Interviewer: The target is HypD, a hydrogenase maturation factor from Rhodobacter capsulatus: MKFASEFRDPALAKGLLAEIARLADQIGATAEKPVHIMEICGGHTHSIFRYGLDKLIHPGIEFIHGPGCPVCVLPRARVDECIEIAGRPEVIFCTFGDAMRVPGSKLSLMQAKAAGADIRMVYSPLDALELARRNPGREVVFFGLGFETTTPSTALAIQQAAREGLANFSVFCNHITVPEPIRALLDDPYMRLDGFIGPGHVSMVIGIHPYDFIAEDYGKPLVVAGFEPTDLLQSVLMVLRQISQGRAAIENQYARVVPEHGNRVSLAAIADVYERRPSFEWRGLGEIDASGLRIRAAYRAHDAEEKFGVGYAGQRAAVEEAEGCACGAVMTGRMKPVACAQFGKGCTPEMPLGALMVSSEGACAAYWQYGGARAAE

The starting binder is a nanobody: QVQLQESGGGLVQPGGSLRLSCAASGFKFSDYGMSWVRQAPGEGREWVSSISYRGSKTYYADSVKGRFTIARDNVKNTLYLLMDSLKSDDTAVYYCAKDMYSIWEGPFDYWGQGTQVTVSS

Folding the sequences together gives this model.
């Protein structure tokens, strides 16, 4: 593979690949009857494709690209609600850059900006908090997007705004959780998952024990992994070892970074600011119980849904996915991106139909960028 | 909405026993770990015990280990604390708490109103 020479330790990588191949053969994994391993985090998806690990590894091992990319699961209705808020003349709408191109019903945030909405790209919720201090006559709204990696920093910004009495700062909260969509996938009667590569960055916050149900209730191994190619290869080997031994446990390959019990300071901030929504919509996956976060009543002054009467505080419009978009099938492992009828035709990075084509961590975008050079068949 | 309702507190003599109950509603009880936390007059909250979502793992503070037993009934959506060999320093308001991520000792995203336990001669 063209990127194998870029490994930090090529001899270790070669040795790990050989051990994986031996164990896959022992298990009886073949291209016709593969072991399905889901990498939950989009950062792992990116690393797999960048280093060609999907082609270097034994053909009996198949990676399934999970829902761990927050842009990838952002519903069209939530984009429409962002645009409604951002279209108000008093509002400065602050967002991470990768969310700007996600398709809504009519527009993306990028297109709304071009049409005159005051939409600003920020790198943290603290940038938005500073904009609120500098612009007391404007309503500054931060788009709270992401899993537990980003949830604490948004919580800290809300807490700080409350301490300062900063009335013109609010958050449109679309923060979501990792364990709940995994449970929903495992409850799917057509599920074809044998093991998991657990998220590295989310697990720095929540630790490893929130995944215990995967092993205990579903009998599936999960290994929390680092992002280096050798971290991923070692984690695949650890998953296969568990399968070969007939056991299922949660293991921490990334223990040099991921504490077993997570970050208690970050977790305390999350618990103080948020509560779980009863149900929450995921693009391509439908409604998932207890999977979204909302801002608690104690912080209502900083909740943009309440302030502007949109989203779950307002009357939500039903918004269907674009015709022919197969994002749900891709995220559940039922279809590869290249098998989608719209791939490379109606759905491209320049004109995305679905959210998986928007972010470099999305499965469709990864296949488009890296898979096209290998699509000789 | 999430609700946690404690009961079973009261006045008891040293060496006595009590059984606390916590009725849970508004969430899928069997998906989450549960805990007991107590607060004595003029003191901060002290974690007492936790139980995993299936009830297969239990955890105790050193101060209560061997004397208290945590249990749950996932059919009735009820958490229990069996308190034996009670001491005067067990006097506190006892809170039922829901684990947010099933990491024992918190964080807790919902709390009950508490039930008073008083141990005195």
């Amino acid at each position: 593979m063209k990127f194998a020479s870029e490994f930090r330790d090529p001899a270790l990588a070669k040795g790990l690949l050989a051990e994986i191949a031996r164990l896959a053969d022992q298990i009886g994994a073949t291209a016709e009857k593969p072991v399905h391993i889901m990498e939950i985090c989009g950062g792992h998806t990116h690393s797999i494709f960048r280093y060609g690990l999907d082609k270097l590894i034994h053909p009996g091992i198949e990676f399934i690209h999970g829902p761990g990319c927050p842009v990838c699961v952002l519903p069209r209705a939530r984009v429409d609600e962002c645009i409604e808020i951002a279209g108000r003349p008093e509002v400065i709408f602050c967002t991470f850059g990768d969310a700007m191109r996600v398709p809504g019903s009519k527009l993306s945030l990028m297109q709304a900006k071009a049409a005159g909405a005051d939409i600003r790209m920020v790198y943290s919720p603290l940038d938005a908090l500073e904009l609120a201090r500098r612009n007391p006559g404007r309503e500054v709204v931060f788009f709270g997007l992401g899993f537990e990696t980003t949830t604490p920093s948004t919580a800290l910004a809300i807490q700080q705004a409350a301490r300062e009495g900063l009335a013109n700062f609010s958050v449109f909260c679309n923060h979501i959780t990792v364990p709940e969509p995994i449970r929903a996938l495992l409850d799917d009667p057509y599920m074809r998952l044998d093991g998991f590569i657990g998220p590295g960055h989310v697990s720095m916050v929540i630790g490893i024990h929130p995944y215990d149900f995967i092993a205990e209730d579903y009998g599936k191994p999960l290994v929390v992994a680092g992002f280096e190619p050798t971290d991923l290869l070692q984690s695949v080997l650890m998953v296969l070892r568990q399968i070969s031994q007939g056991r299922a446990a949660i293991e921490n390959q990334y223990a040099r970074v991921v504490p077993e019990h997570g970050n208690r300071v970050s977790l305390a901030a999350i618990a103080d600011v948020y509560e779980r929504r009863p149900s929450f919509e995921w693009r391509g996956l439908g409604e998932i119980d207890a999977s979204g976060l909302r801002i608690r009543a104690a912080y209502r002054a900083h909740d943009a849904e309440e302030k502007f009467g949109v989203g779950y505080a307002g009357q939500r419009a039903a918004v269907e996915e674009a015709e022919g978009c197969a994002c749900g099938a891709v995220m559940t492992g039922r279809m590869k991106p290249v098998a989608c009828a719209q791939f490379g035709k109606g759905c491209t990075p320049e004109m995305p139909l679905g959210a998986l084509m928007v972010s470099s961590e999305g499965a469709c975008a990864a296949y488009w960028q890296y898979g096209g050079a290998r699509a000789a068949e | 909405q999430v609700q946690l309702q404690e009961s079973g507190g009261g006045l008891v003599q040293p060496g006595g026993s009590l059984r606390l109950s916590c009725a849970a509603s508004g969430f899928k009880f069997s998906d989450y770990g549960m805990s007991w936390v107590r607060q004595a007059p003029g003191e901060g909250r002290e974690w007492v015990s936790s139980i995993s979502y299936r009830g297969s793992k239990t955890y105790y503070a050193d101060s209560v280990k061997g004397r208290f037993t945590i249990a749950r009934d996932n059919v009735k959506n009820t958490l229990y604390l069996l308190m034996d060999s009670l001491k005067s320093d067990d006097t506190a308001v006892y809170y039922c708490a829901k684990d947010m991520y099933s990491i024992w000792e918190g964080p807790f995203d919902y709390w009950g109103q508490g039930t008073q336990v008083t141990v005195s001669s």

Where does it sit?

Designer: On a largely helical face. The binder's CDR2 loop meets the target's acidic Asp212, Glu216 and Asp217, CDR1 reaches target Arg183, and CDR3 covers nonpolar target residues including Pro210 and Ile270. Numbering is sequential along each chain, not an antibody scheme. All structures are predicted, and each outcome comes from comparing computed interfaces, not from measurement.

Interviewer: Imagine the binder with only S102Q and I103T. How does its affinity compare?

Designer: Predicted affinity is higher, so this becomes the working design. In CDR3, Ser102 only grazes target His209, whereas the longer Gln102 reaches Phe213. Thr103 trades isoleucine's broader contacts for target His209 and Pro210. Either substitution could be responsible.

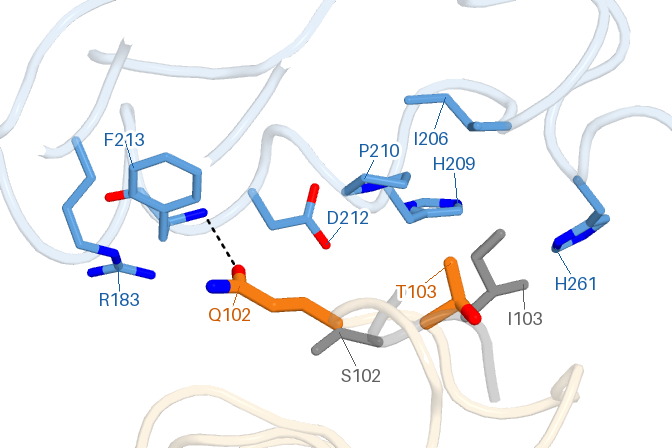
S102Q and I103T near target His209, Pro210 and Phe213, with old side chains gray, new ones orange and target residues blue. Dashes in these pictures mark polar contacts in a single prediction; the discussion ignores those that don't recur across predictions.

Interviewer: My budget only covers variants that improve binding. Does S56N with E105W and P107Y qualify?

Designer: It doesn't; predicted binding goes down. Asn56 in CDR2 stays peripheral. In CDR3, Trp105 and Tyr107 both hydrogen-bond to target His261, but the binder's backbone at 105 and 106 loses its bonds to target Arg264. Two bulky rings may displace the loop.

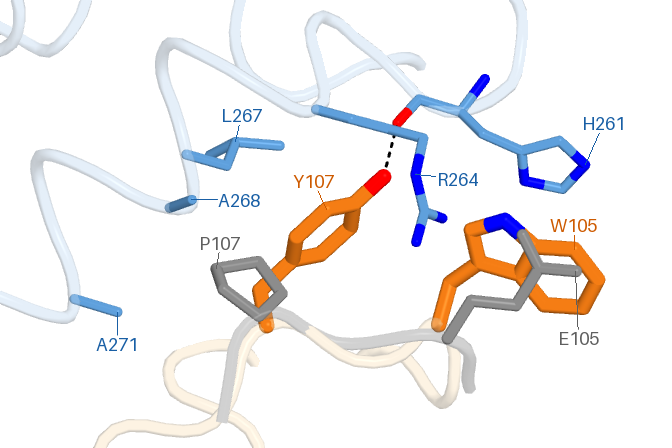
E105W and P107Y near target His261, Arg264 and Leu267.

Interviewer: Should I prioritize M100I with Q102S?

Designer: No, modelled binding falls slightly. Ile100 in CDR3 keeps methionine's contacts with target Ile270 and Ala271. Ser102 gives up target Phe213, and binder Thr103 comes away from His209 and Pro210, which may explain the dip.

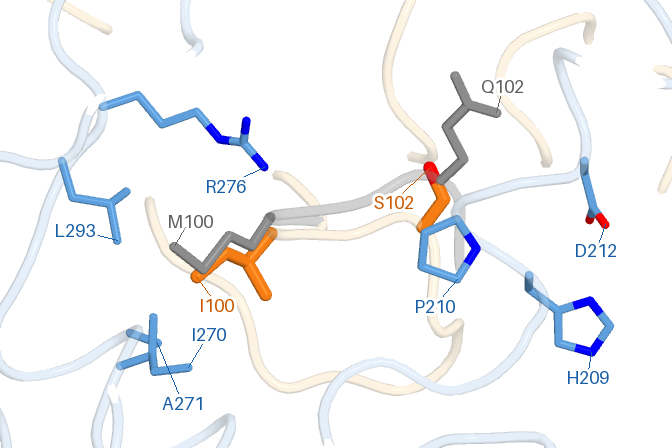
M100I and Q102S near target His209, Ile270 and Ala271.

Interviewer: Suppose only M100F and Q102D differ from the working design. What happens to affinity?

Designer: It is predicted to be lower. Phe100 adds packing against target Arg276 and Leu293, but Asp102 loses Phe213 and puts a negative charge beside target Asp212. Repulsion plausibly outweighs the added packing.

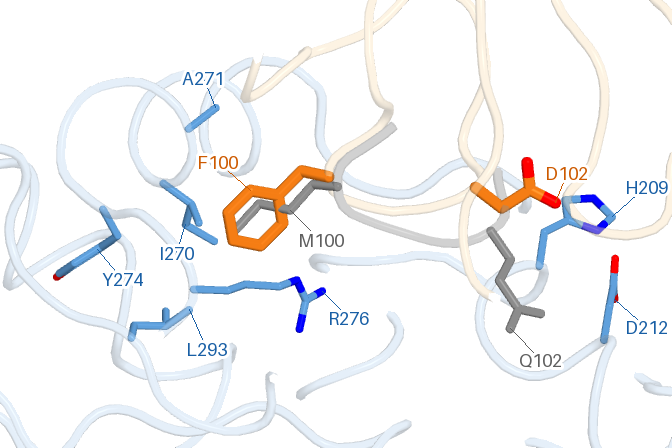
M100F and Q102D near target Asp212, Arg276 and Leu293.

Interviewer: Does D31E with M100F and Q102S earn a place in the budget?

Designer: Narrowly; predicted binding rises slightly, and this becomes the working design. Glu31 in CDR1 keeps the salt bridge to target Arg183 and, being longer, also lies against it. Phe100 again reaches target Arg276 and Leu293, while Ser102 only brushes the surface and brings no charge. No single substitution can take the credit.

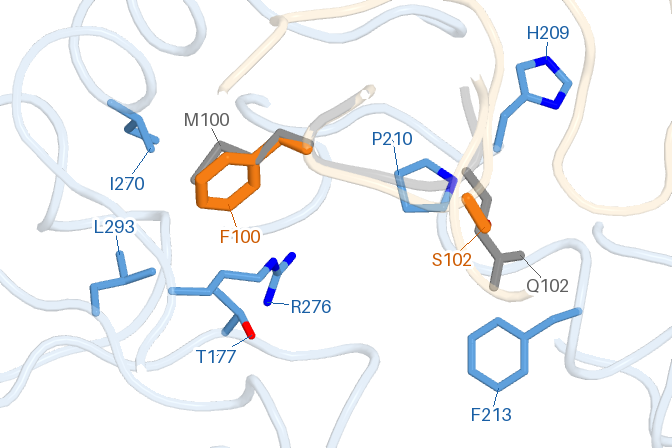
M100F and Q102S near target Phe213, Arg276 and Leu293.

Interviewer: Is E31D with K98R and D99E worth prioritizing?

Designer: No, computed binding falls. Asp31 hardly reaches target Arg183. At the base of CDR3, Arg98 avoids lysine's proximity to the like-charged target Arg276, but neither it nor Glu99 makes a lasting contact. Binder Tyr53 also loses hydrogen bonds to target Glu216 and Asp217.

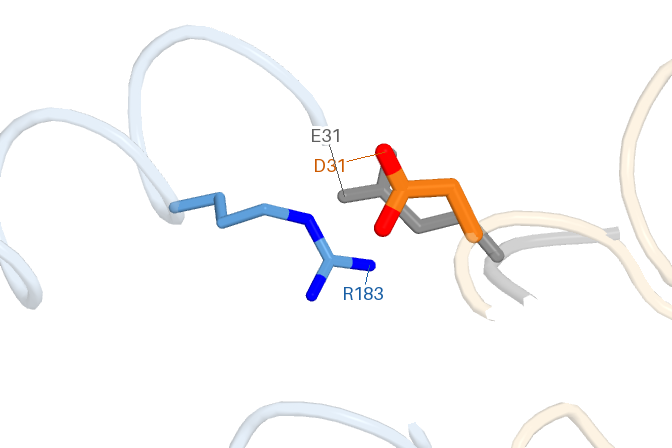
E31D beside target Arg183.

Interviewer: How would a variant with just E31D and E105L compare?

Designer: Its expected affinity is lower. Asp31 again loses the salt bridge. Leu105 still rests on target His261, but cannot make glutamate's side-chain hydrogen bond to it, and no longer touches His209. Either site could contribute.

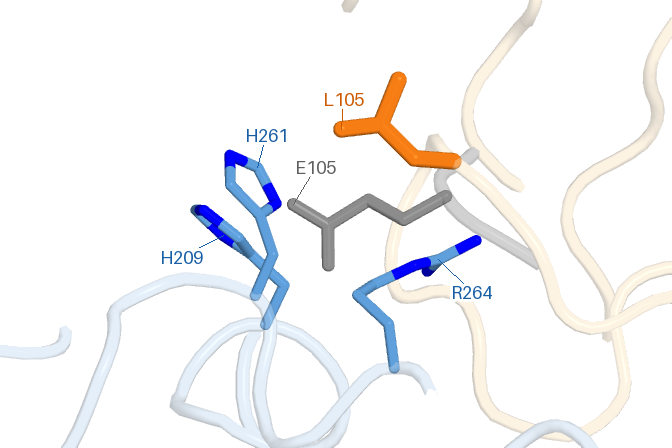
E105L near target His209, His261 and Arg264.

Interviewer: Does K28T with E31D qualify as an improvement?

Designer: It doesn't; predicted binding drops. Lys28 in CDR1 pairs with target Asp289, and the short, neutral threonine loses that salt bridge. Asp31 keeps its own bridge to target Arg183 here, but without glutamate's packing.

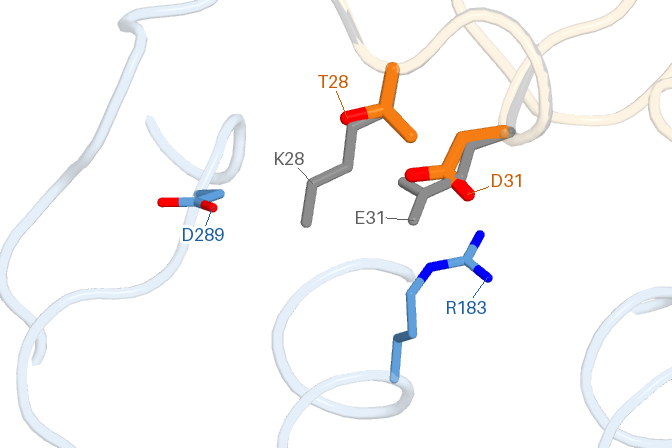
K28T and E31D with target Asp289 and Arg183.

Interviewer: Should E31D with T103D be high on my list?

Designer: No, modelled binding slips slightly. Asp103 gains a hydrogen bond to target His261 but leaves Pro210, whose nonpolar ring may suit threonine's methyl group better. Asp31 also loses packing on target Arg183, so the cause is unclear.

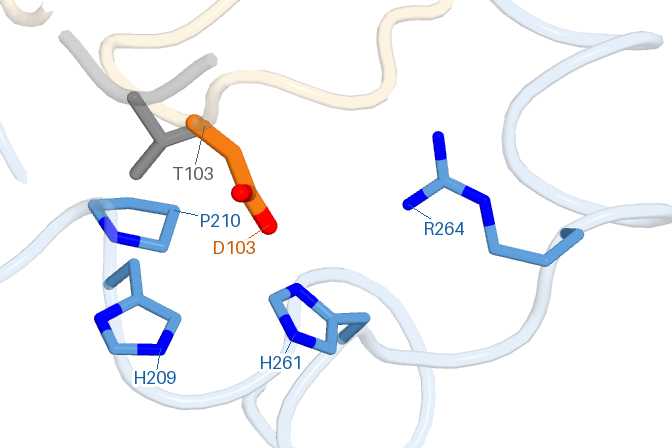
T103D near target His209, Pro210 and His261.

Interviewer: Picture E105Y alone. How does affinity compare?

Designer: It is predicted to be higher, and this becomes the working design. Like glutamate, Tyr105 lies against target His209 and His261 and bonds through its backbone to Arg264. The hydrogen bond to His261 goes, as does binder Gly106's bond to Arg264, so the contacts alone don't explain the gain. Tyrosine's ring may simply fit the histidines better.

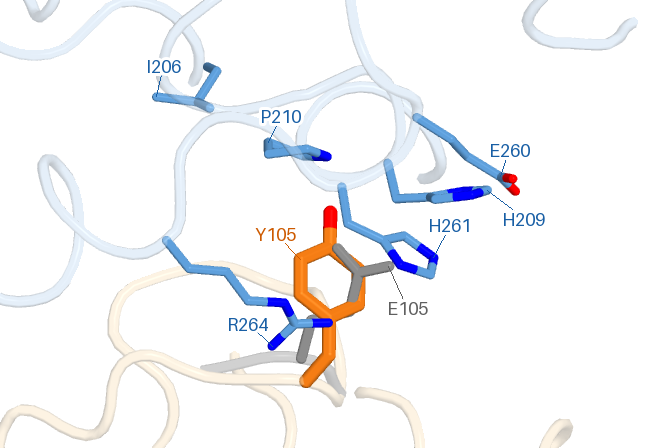
E105Y near target His209, His261 and Arg264.

Interviewer: Would Y32E make the budget?

Designer: No, predicted binding drops sharply. Tyr32 in CDR1 rests against target Arg276. Glutamate might seem a natural partner for arginine, yet Glu32 makes no stable contact, and binder Phe100 and Tyr101 each lose some packing. The ring probably offers arginine a flat surface and helps support the neighboring loop.

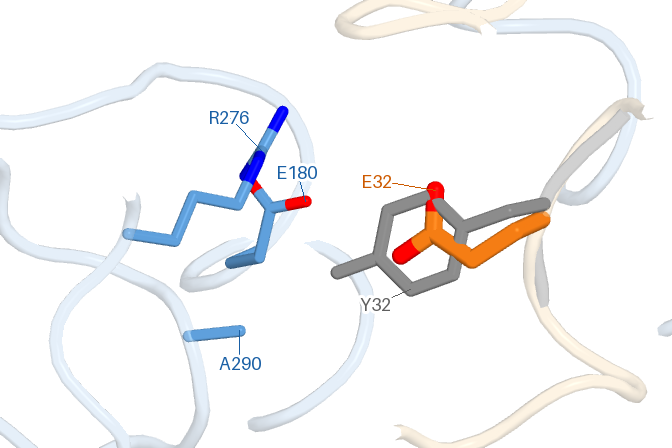
Y32E near target Glu180, Arg276 and Ala290.

Interviewer: Should I favor E31D with Y105M?

Designer: No, computed binding falls. The flexible Met105 loses both target histidines and only skims Arg264. Asp31 keeps its salt bridge but not its packing, and binder Lys28 parts from target Asp289.

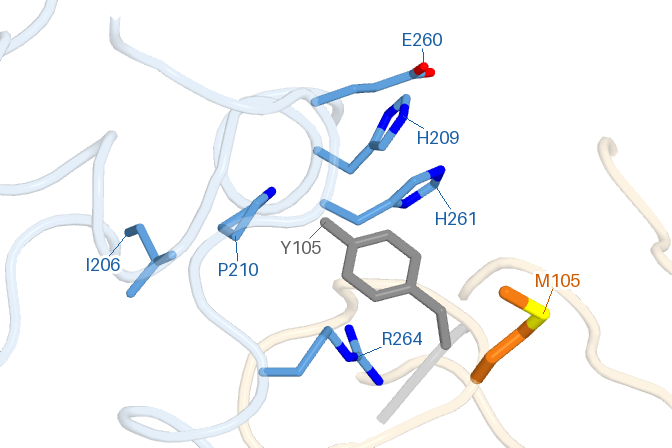
Y105M near target His209, His261 and Arg264.

Interviewer: Imagine E31D, W104H and Y105E together. Where does affinity land?

Designer: Below the working design's, in the prediction. Trp104 in CDR3 leans on target His209, whereas the smaller His104 finds no steady partner. Glu105 hydrogen-bonds to target His261 but lacks tyrosine's contacts with His209 and Arg264, and Asp31 scarcely meets Arg183.

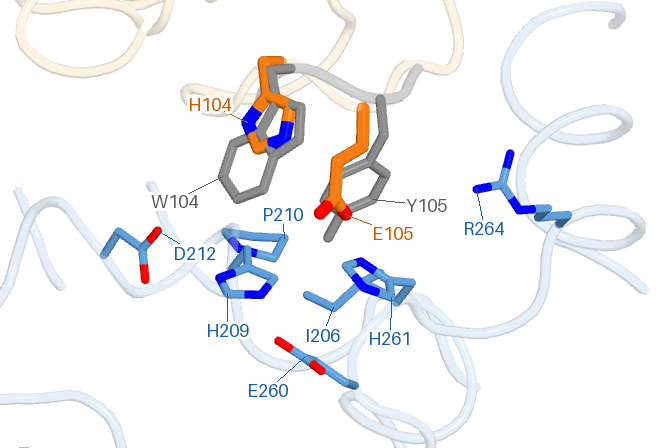
W104H and Y105E near target His209, His261 and Arg264.

Interviewer: Does E31D with W104K and Y105E qualify?

Designer: It doesn't; expected binding goes down. Lys104 lies against target His261 instead of His209, and Glu105 keeps only a glancing contact with Arg264. Removing two neighboring rings may cost packing, though Asp31 loses its packing too.

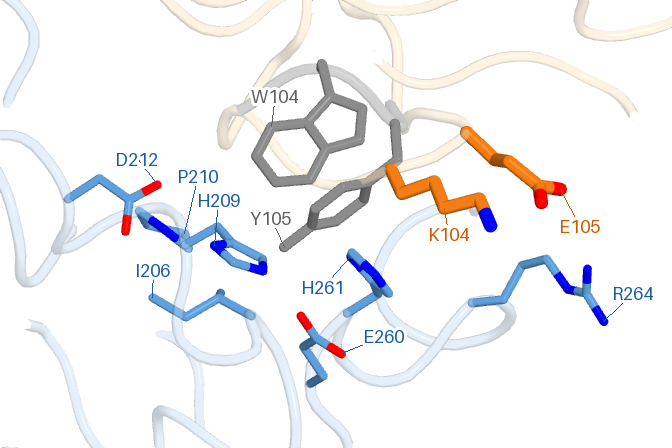
W104K and Y105E near target His209, His261 and Arg264.

Interviewer: Should I prioritize E31D with G33W and Y105E?

Designer: No, predicted binding falls. Trp33 in CDR1 reaches target His209, which glycine does not, and Asp31 holds on to Arg183. But Glu105 loses both target histidines, and binder Tyr53 shifts its hydrogen bonds away from target Glu216 and Asp217. The added bulk may rearrange its neighbors.

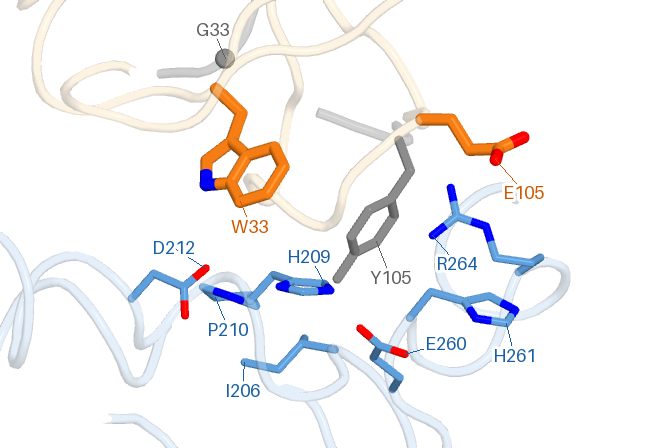
G33W and Y105E near target His209, Pro210 and His261.

Interviewer: Which design comes out best overall?

Designer: The one carrying D31E, M100F, I103T and E105Y, with position 102 back to serine. Its predicted binding is far better than the starting binder's, and its interface is modelled with confidence.

Its sequence is: QVQLQESGGGLVQPGGSLRLSCAASGFKFSEYGMSWVRQAPGEGREWVSSISYRGSKTYYADSVKGRFTIARDNVKNTLYLLMDSLKSDDTAVYYCAKDFYSTWYGPFDYWGQGTQVTVSS

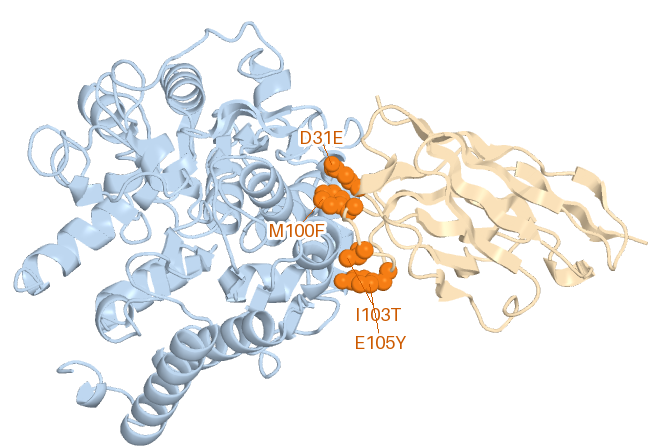
The final complex, with the target pale blue, the binder pale orange and side chains that differ from the start as orange spheres.

Interviewer: So what does this target want from a binder?

Designer: The predictions favor aromatic packing flanked by complementary charges. On the binder, the clearest cases are Tyr32 against target Arg276 and Tyr105 against His209 and His261, each isolated by a single substitution. Phe100 covers the target's Ile270 and Leu293, Tyr101 and the small Thr103 meet Pro210, and Trp104 meets His209.

Around these, the favored design has Lys28 facing target Asp289, Glu31 facing Arg183, and Tyr53, Arg54 and Lys57 along the acidic helix. Glutamate looks preferable to aspartate at 31, though that substitution never appears alone.

The predictions argue against replacing the rings at 32, 104 and 105. More tentatively, they disfavor an acid at 102 beside target Asp212 and extra bulk at 33 or 107, where new contacts come alongside the loss of existing ones.